The target is a kinesin light chain from Didymellaceae, and possibly only one domain of it.

Target sequence: MVMGSKHVDTLTSMSNLALALQHQGKYKRAERLSQQSLDGFRETLGKQHPSTLTSMYNLAVVLQCQGRYEKSEELYRQSLRGKAEEIGWNHPSTLMGIDGLASVLQCQGKRAESEQLYRQFEK

Starting binder, a minibinder of 81 residues: SDELRDAARELIEAGLEDLDRIDEALARLPPNPALERRAKRFKTRMADFFEDQLRRDRPSIDIGQAFAAPRHFLRRVERSA

Backbone model:
């Protein structure tokens, strides 16, 4: 199916709604909707498109809030690597990715690794 | 459609609330000029981003990322104690 701007708008709305559901404590709906949105972005725009990488970050946020830190970290790393490659390390969206990864590392008690990450990119 | 616009606004409002908490969290730490400068740059960047998103006709996927960013930064500040 040829994908138009309305389909991307729907995927965007699903991701935003998933985060709002997470904020409201509706965790299973949030994860399901976020995963569906990510799958849609991958299929529509491809794995390396900035919007796909942002939706991946958003799913990482949902999983982190649920205490699923190892899976969340994996998604943050994939999103960050893709963002750095596509739009560079200095782009605001990439910098937000660094903060997300550092946050989940701290949730796991990996404080030294988290601080090393900040020192590497705070120059 | 109204529910989807409400979700975006809810996320922006929550993000702004977390931005406001950063100064309180920093005040509970020993003086750290580098962290304070980073926090100021971060708050300025995020406020500019949220204002831009409020002007748009369509919600951006970036609202979700921006929603979480202040909380991630706040967690860093709070764990620096």
């Amino acid at each position: 199916m040829v994908m138009g701007s309305k389909h991307v708008d729907t995927l965007t709305s699903m991701s935003n709604l998933a985060l709002a559901l997470q904020h409201q404590g509706k965790y299973k709906r949030a994860e399901r909707l976020s995963q569906q949105s990510l799958d849609g972005f991958r299929e529509t725009l491809g794995k390396q498109h900035p919007s796909t990488l942002t939706s991946m970050y958003n799913l990482a946020v949902v999983l982190q809030c649920q205490g699923r830190y190892e899976k969340s970290e994996e998604l943050y790393r994939q999103s960050l690597r893709g963002k750095a490659e596509e739009i560079g390390w200095n782009h605001p969206s990439t910098l937000m990715g660094i903060d997300g990864l550092a946050s989940v590392l701290q949730c796991q008690g990996k404080r030294a690794e988290s601080e090393q990450l900040y020192r590497q990119f705070e120059k | 459609s109204d529910e989807l616009r409400d979700a975006a606004r809810e996320l922006i409002e929550a993000g702004l609330e977390d931005l406001d908490r950063i100064d309180e969290a920093l005040a509970r730490l020993p003086p750290n000029p580098a962290l304070e400068r980073r926090a100021k740059r971060f708050k300025t960047r995020m406020a500019d981003f949220f204002e831009d998103q409020l002007r748009r006709d369509r919600p951006s996927i970036d609202i979700g990322q921006a929603f979480a960013a202040p909380r991630h930064f706040l967690r860093r500040v709070e764990r620096s104690a």

Every structure and every binding outcome below is computed, not measured, and any of them may be mistaken.

## Round 1: R75N and S80D

Does pairing R75N with S80D, both in the binder's third helix, hurt the predicted binding? R75 hydrogen-bonds to the target's S103 and packs against its C107, while S80 has no steady contact with the target.

No, predicted binding is essentially unchanged, and the starting design stays the incumbent. N75 keeps the hydrogen bond to S103 but loses C107, and D80 still touches nothing. Elsewhere, the binder's R38 loses its salt bridge with the target's E122. Perhaps the shorter asparagine suffices because it is still polar.

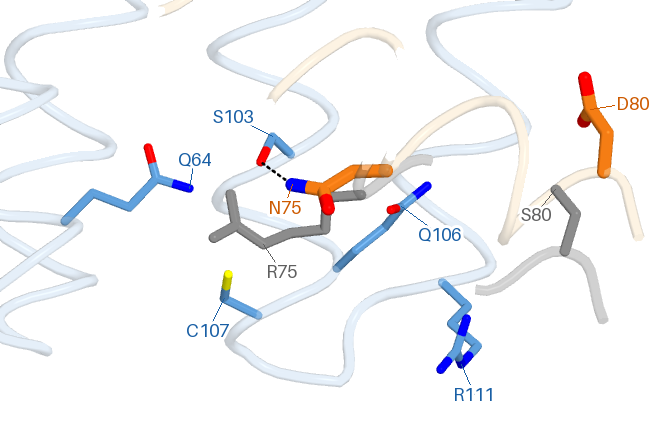
Close-up of R75N and S80D, with the old side chains in gray, the new ones in orange, and the target's Q64, S103, Q106, C107 and R111 in blue. Here and below, any dashes link polar atoms that lie close in one sampled model; some don't hold up in repeat predictions, and the text doesn't count them.

## Round 2: D62E, Q65L and S80A

In which direction do D62E, Q65L and S80A, all in helix 3, push binding? Q65 is the busy one: it packs on the target's Y57, S93 and M96, its side chain hydrogen-bonds to S93, and its backbone hydrogen-bonds to N58. D62 only grazes T54, and S80 is idle.

Nowhere, by the prediction; it stays put, and so does the incumbent. L65 gives up the hydrogen bonds but packs on T54, Y57, S93 and M96. E62 brushes T54 and S93, and A80 remains idle. Leucine's greasy packing may make up for the lost polar contacts.

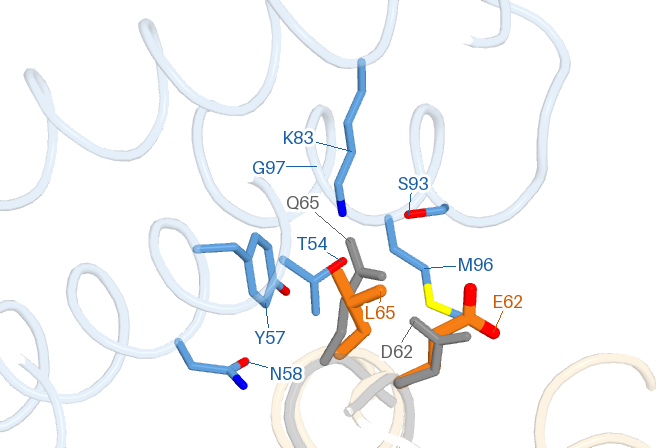
Close-up of Q65L and D62E, with the target's T54, Y57, N58, K83, S93, M96 and G97.

## Round 3: F42Y, R58L and R79K

Is the variant carrying F42Y, R58L and R79K predicted to be the better binder here? F42, in helix 2, lightly touches the target's D99. R58, in the loop before helix 3, forms a salt bridge with D9. R79, near the end of helix 3, packs on Q106.

No, it is predicted far worse, and the incumbent stands. Y42 loses its light touch, K79 only skims Q106 and R111, and L58 rests against D9 without any charge to pair with it. D62 and Q65 gain hydrogen bonds to T54, but H72 loses its own to Y57. The missing charge pair at position 58 is a reasonable suspect, though three replacements arrived together.

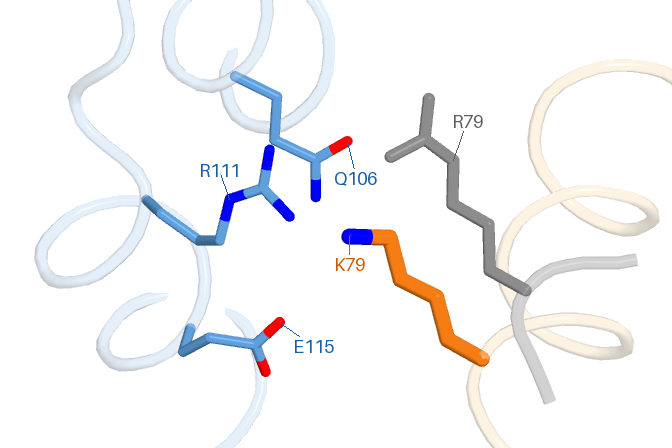
Close-up of R79K, with the old binder laid onto the new pose and the target's Q106, R111 and E115 drawn.

## Round 4: L54R and F73L

How is binding affected by L54R, in helix 2, together with F73L, in helix 3? Neither old residue has a steady contact with the target.

Positively, according to the prediction: this variant ranks better and becomes the incumbent, so both replacements are carried forward. Yet R54 and L73 have no steady target contact either. The contacts therefore don't explain the gain, and nothing here separates the two changes.

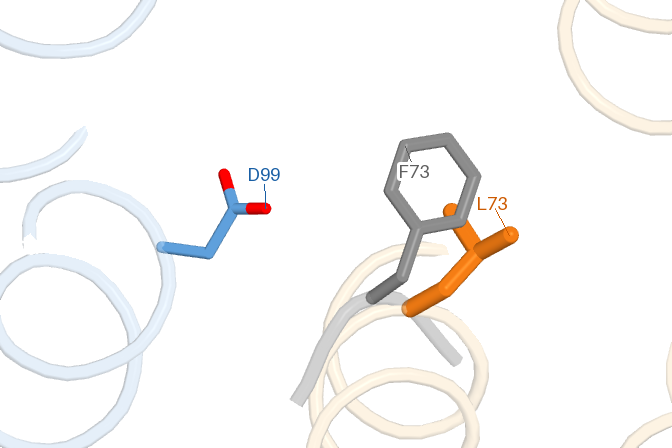
Close-up of F73L, with the target's D99.

## Round 5: Q65R and H72N

Does changing two helix 3 neighbors of the target at once, Q65R and H72N, hurt the binder's binding? Q65 still has its packing on Y57, S93 and M96 and its hydrogen bonds to S93 and N58. H72 hydrogen-bonds to Y57 and S103 and packs on D99, G100 and S103.

Yes, the prediction is worse, and the incumbent is kept. R65 hydrogen-bonds to T54, packs on Y57 and M96, and keeps the backbone bond to N58, but it sits near K83, which has the same charge. N72 holds S103 and D99 but loses Y57. Losing polar contacts at both positions may be more than this site absorbs.

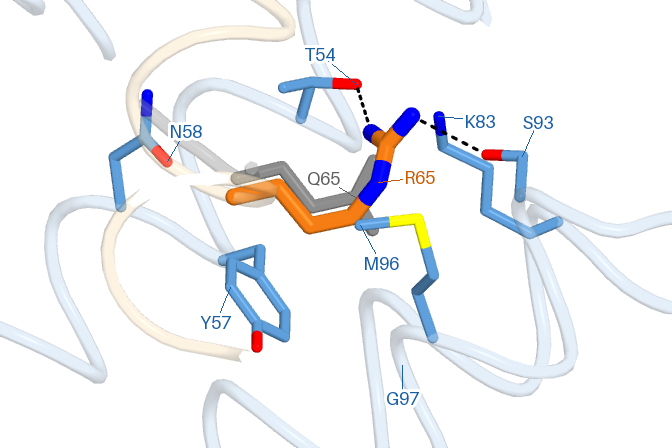
Close-up of Q65R, with the target's T54, Y57, N58, K83, S93, M96 and G97.

## Round 6: I63S and Q65A

In which direction do I63S and Q65A push binding? I63, early in helix 3, just grazes the target's N16. Q65 has the same rich set of contacts as before.

Sharply downward, by the prediction, so the incumbent remains. S63 still grazes N16. A65 packs only on Y57 and keeps its backbone bond to N58, while S93 and M96 are lost. Further off, E3 loses its salt bridge with R29, E10 its packing on A20, and I61 its packing on S51. Alanine is probably too small to fill the space at position 65, although I63S isn't ruled out.

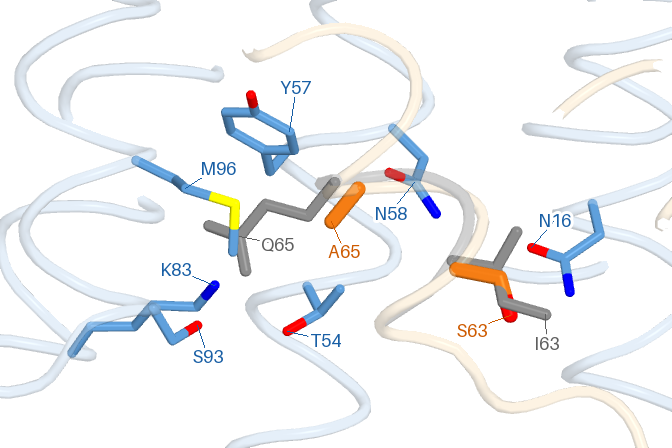
Close-up of Q65A and I63S, with the target's N16, T54, Y57, N58, K83, S93 and M96.

## Round 7: A34R, Q65R and H72N

Is the variant with A34R, Q65R and H72N predicted to be the better binder? Two of these we have met, along with what Q65 and H72 touch. The newcomer replaces A34, in helix 2, which has no steady target contact.

No, it is predicted worse, and the incumbent holds. R34 finds no steady contact. R65 hydrogen-bonds to T54 and packs on Y57 and M96, again near K83, and this time it lacks the backbone bond to N58. N72 hydrogen-bonds to D99 and S103 but not to Y57. The double loss suspected in round 5 fits here too.

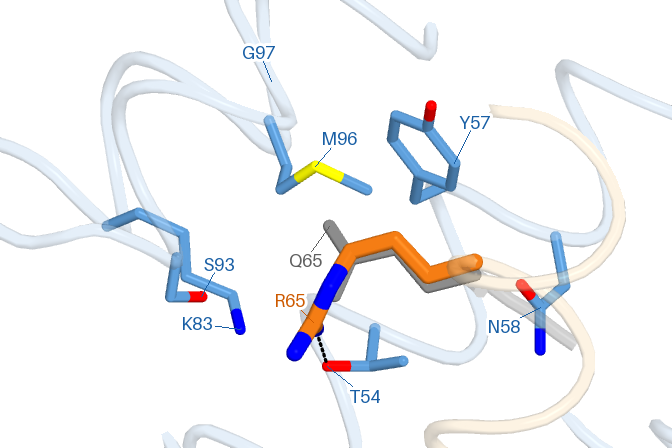
Close-up of Q65R in the company of A34R and H72N, with the target's T54, Y57, N58, K83, S93, M96 and G97.

## Round 8: I63V, H72N and R75A

How is binding affected by I63V, H72N and R75A, now with Q65 left alone? I63 grazes N16, H72 bonds to Y57 and S103 and packs on D99, G100 and S103, and R75 hydrogen-bonds to S103.

It isn't, really: the prediction is about level, and the incumbent stays. V63 still grazes N16, A75 touches nothing, and N72 hydrogen-bonds to D99 and S103 and packs on both. R58 now packs on D9, I61 swaps S51 for S15, and G64's backbone bonds to N16. Asparagine may be tolerated at 72 here because it stays polar.

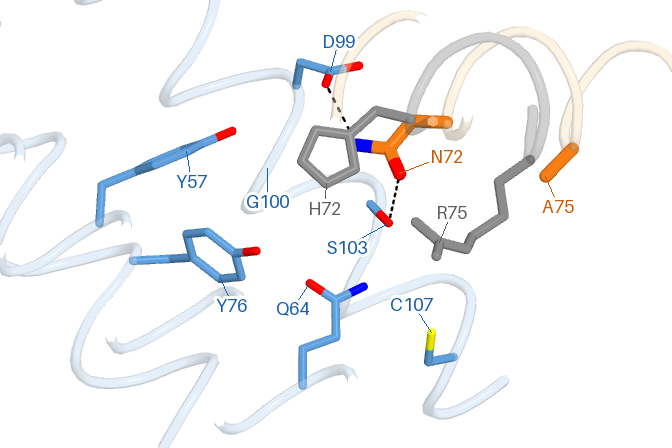
Close-up of H72N and R75A, with the target's Y57, Q64, Y76, D99, G100, S103 and C107.

## Round 9: A7G and L11E

Does putting A7G and L11E into helix 1 hurt the predicted binding? A7 packs on the target's L17, and L11 packs on N16, L19 and A20.

Yes, and by a large margin, so the incumbent is unchanged. The model can't place this variant with confidence, so no new contacts can be read. A likely reason is that glutamate brings a charge to a spot where leucine was resting on greasy neighbors, but A7G came along and may share the blame.

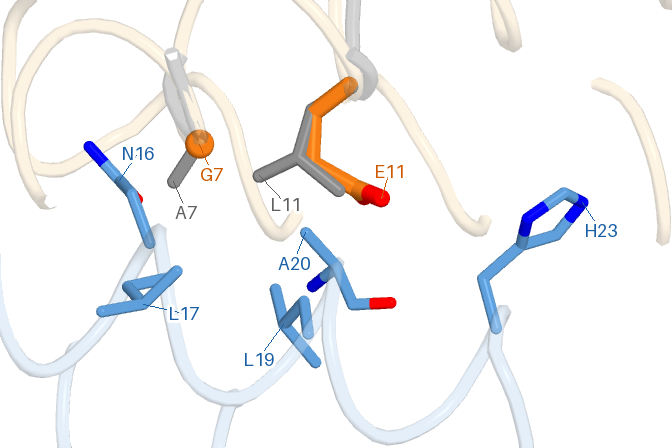
Close-up of L11E and A7G, with the target's N16, L17, L19, A20 and H23.

## Round 10: I61Q and Q65L

In which direction do I61Q and Q65L push binding? I61, at the start of helix 3, packs on the target's T12, F41, S51 and T54. Q65 makes its usual contacts with Y57, N58, S93 and M96.

Downward, the prediction says, and the incumbent survives. This is curious, because Q61 keeps all four packing partners and adds hydrogen bonds to S51, both side chain and backbone. L65 packs on T54, Y57 and M96, and R79's backbone bonds to R111. Since Q65L came at no clear cost in round 2, suspicion falls on I61Q: a polar side chain may pay too much to leave water for this pocket.

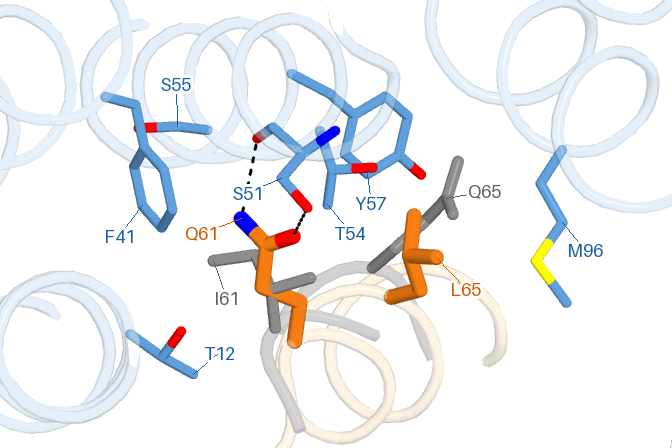
Close-up of I61Q and Q65L, with the target's T12, F41, S51, T54, S55, Y57 and M96.

## Round 11: E3V and R38P

Is the variant with E3V and R38P predicted to be the better binder? E3, in helix 1, packs on L17 and forms a salt bridge with the target's R29. R38, in helix 2, packs on E122 and pairs with its charge.

No, it is predicted worse, and the incumbent stays. V3 merely brushes L17, and P38 touches nothing steadily, so both salt bridges are gone. Proline also fits poorly inside a helix, which may add to the cost, but the two changes aren't separated.

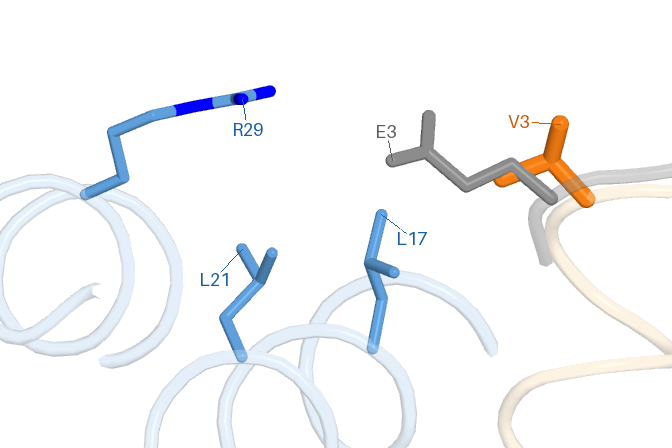
Close-up of E3V, with the target's L17, L21 and R29.

## Round 12: E10D and R76K

How is binding affected by E10D, in helix 1, and R76K, in helix 3? E10 packs on A20 and Q24 and hydrogen-bonds to H23 and Q24. R76 packs on Y118 and forms a salt bridge with E122.

Hardly at all, by the prediction, and the incumbent stays. D10 just reaches Q24, and K76 keeps Y118 but loses the salt bridge. Meanwhile L4 packs on M14, A7 packs on N16, and G64's backbone bonds to N16. These small gains may offset the losses.

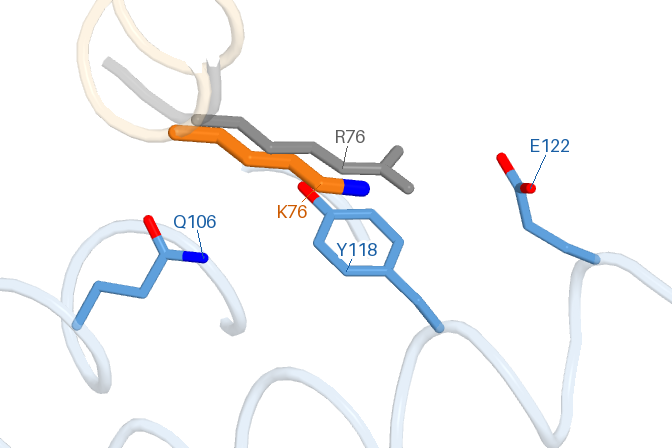
Close-up of R76K, with the target's Q106, Y118 and E122.

## Round 13: M46A and P59E

Does combining M46A, in helix 2, with P59E, in the loop, hurt binding? M46 packs on the target's M96, and P59 packs on T12.

Yes, the predicted drop is large, and the incumbent is kept. Again the model offers no trustworthy placement, so the new contacts are unknown. Alanine is probably too short to replace methionine against M96, but the charge arriving at position 59 is an equally open suspect.

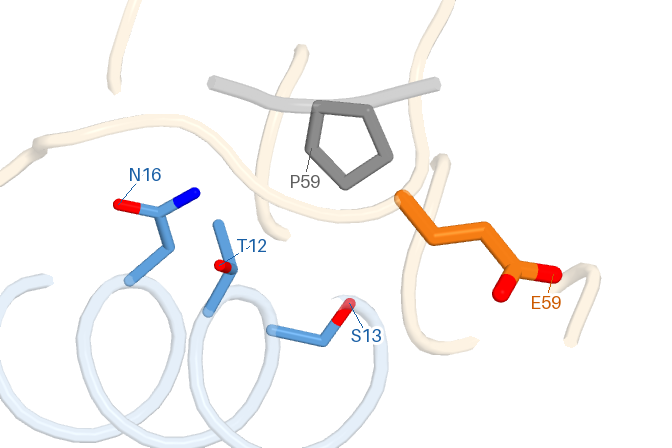
Close-up of P59E, with the variant laid onto the earlier design's pose and the target's T12, S13 and N16 drawn.

## Round 14: P59Y, I61M and I63V

In which direction do P59Y, I61M and I63V push binding? P59 packs on T12, I61 packs on T12, F41, S51 and T54, and I63 grazes N16.

Far downward, by the prediction, so the incumbent remains. Y59 scarcely meets T12. M61 trades S51 for S15 and S55, and V63 is as light as before. G64's backbone bonds to N16 and Q65 reaches T54, but E10 loses A20 and R58 loses its salt bridge with D9. Bulky tyrosine may disturb the loop that holds R58, though this round alone can't prove it.

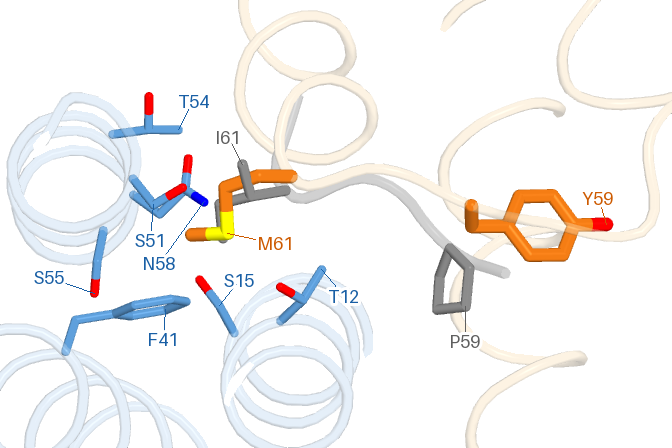
Close-up of I61M and P59Y, with the target's T12, S15, F41, S51, T54, S55 and N58.

## Round 15: L4D and R76I

Is the variant with L4D and R76I predicted to be the better binder? L4, in helix 1, packs on S13 and L17. R76 packs on Y118 and pairs with E122.

No, it is predicted comparable, and the incumbent stays. D4 hydrogen-bonds to S13, and I76 packs on A102, S103 and Y118. R38 shifts its packing from E122 to Y118, while E3 loses both L17 and R29. Isoleucine's nonpolar packing may stand in for the lost salt bridge at position 76.

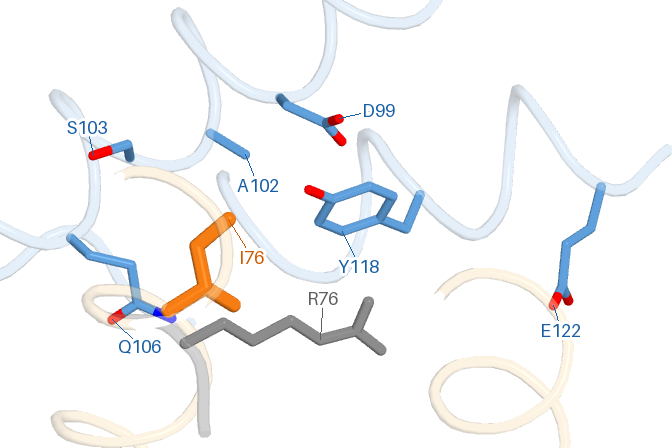
Close-up of R76I, with the target's D99, A102, S103, Q106, Y118 and E122.

## Round 16: I61M and R79M

How is binding affected by I61M when its companion is R79M? I61 packs on T12, F41, S51 and T54, and R79 packs on Q106.

It isn't, noticeably, in the prediction, and the incumbent stays. M61 keeps all four partners and adds S15 and S55. M79 only skims Q106 and R111, and G64's backbone bonds to N16. Methionine, like isoleucine, is nonpolar, which may be why position 61 accepts it.

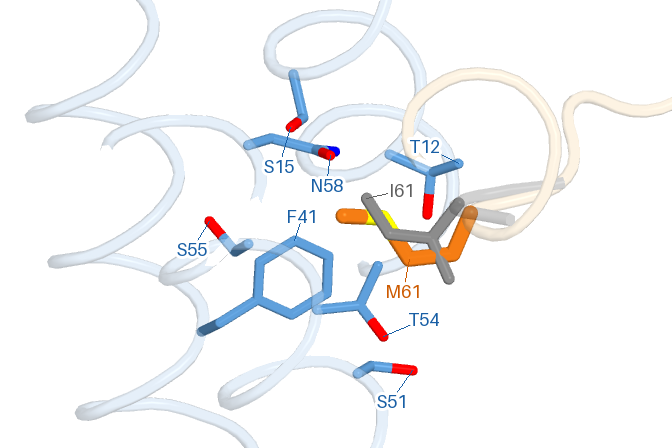
Close-up of I61M, with the target's T12, S15, F41, S51, T54, S55 and N58.

## Round 17: A34R, Q65R and P70T

Does the trio A34R, Q65R and P70T hurt the binder's binding? A34 and P70 have no steady target contact, and Q65 has its familiar packing and hydrogen bonds.

No, it is predicted to help, and the variant becomes the incumbent. R34 grazes E122, T70 touches nothing, and R65 packs on T54, Y57 and M96, still near K83. R45 packs on P92, I61 swaps T12 for S15, and G64's backbone bonds to N16, while E10 loses A20 and R75 loses S103. Round 7 had the same two arginines but H72N instead of P70T, so keeping H72, gaining T70, or both may matter. Threonine does suit a helix better than proline.

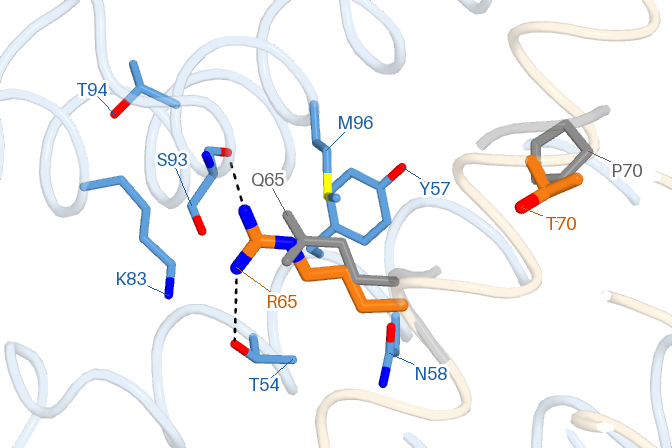
Close-up of Q65R and P70T, with the target's T54, Y57, N58, K83, S93, T94 and M96.

## Where does this leave us?

The last incumbent is the overall best, predicted far better than the start. It carries L54R and F73L, then A34R, Q65R and P70T.

Final binder: SDELRDAARELIEAGLEDLDRIDEALARLPPNPRLERRAKRFKTRMADFFEDQRRRDRPSIDIGRAFAATRHLLRRVERSA

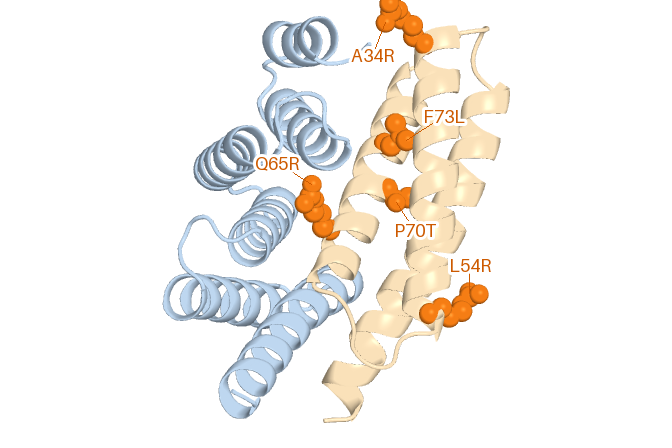
The whole final complex, with the target in pale blue, the binder in pale orange, and the side chains that differ from the start as orange spheres.

## What does this target want from a binder?

The predictions favor a nonpolar core. In helix 1, A7 and L11 lie along the target's L17, L19 and A20, and the pair of changes there is costly. At position 61, facing F41 and T54, isoleucine or methionine serves, while glutamine looks doubtful. M46 against M96 and a compact P59 against T12 seem worth keeping, though each was changed only in company.

Around that core, charge should match charge. R58 opposite D9 is the pair to guard, since both rounds that lose it fare far worse. R38 opposite D99 and E122 also looks useful, and proline is best avoided there.

Position 65 wants a side chain with reach: glutamine, leucine and arginine can each work, but alanine is a poor bet. Arginine there is predicted to do well only with H72 intact, even though asparagine at 72 is tolerated beside Q65. Positions 4, 10, 75, 76 and 79 look forgiving in the combinations tried. Finally, residues that touch nothing can still matter: the gain from L54R and F73L is predicted, but its cause remains open.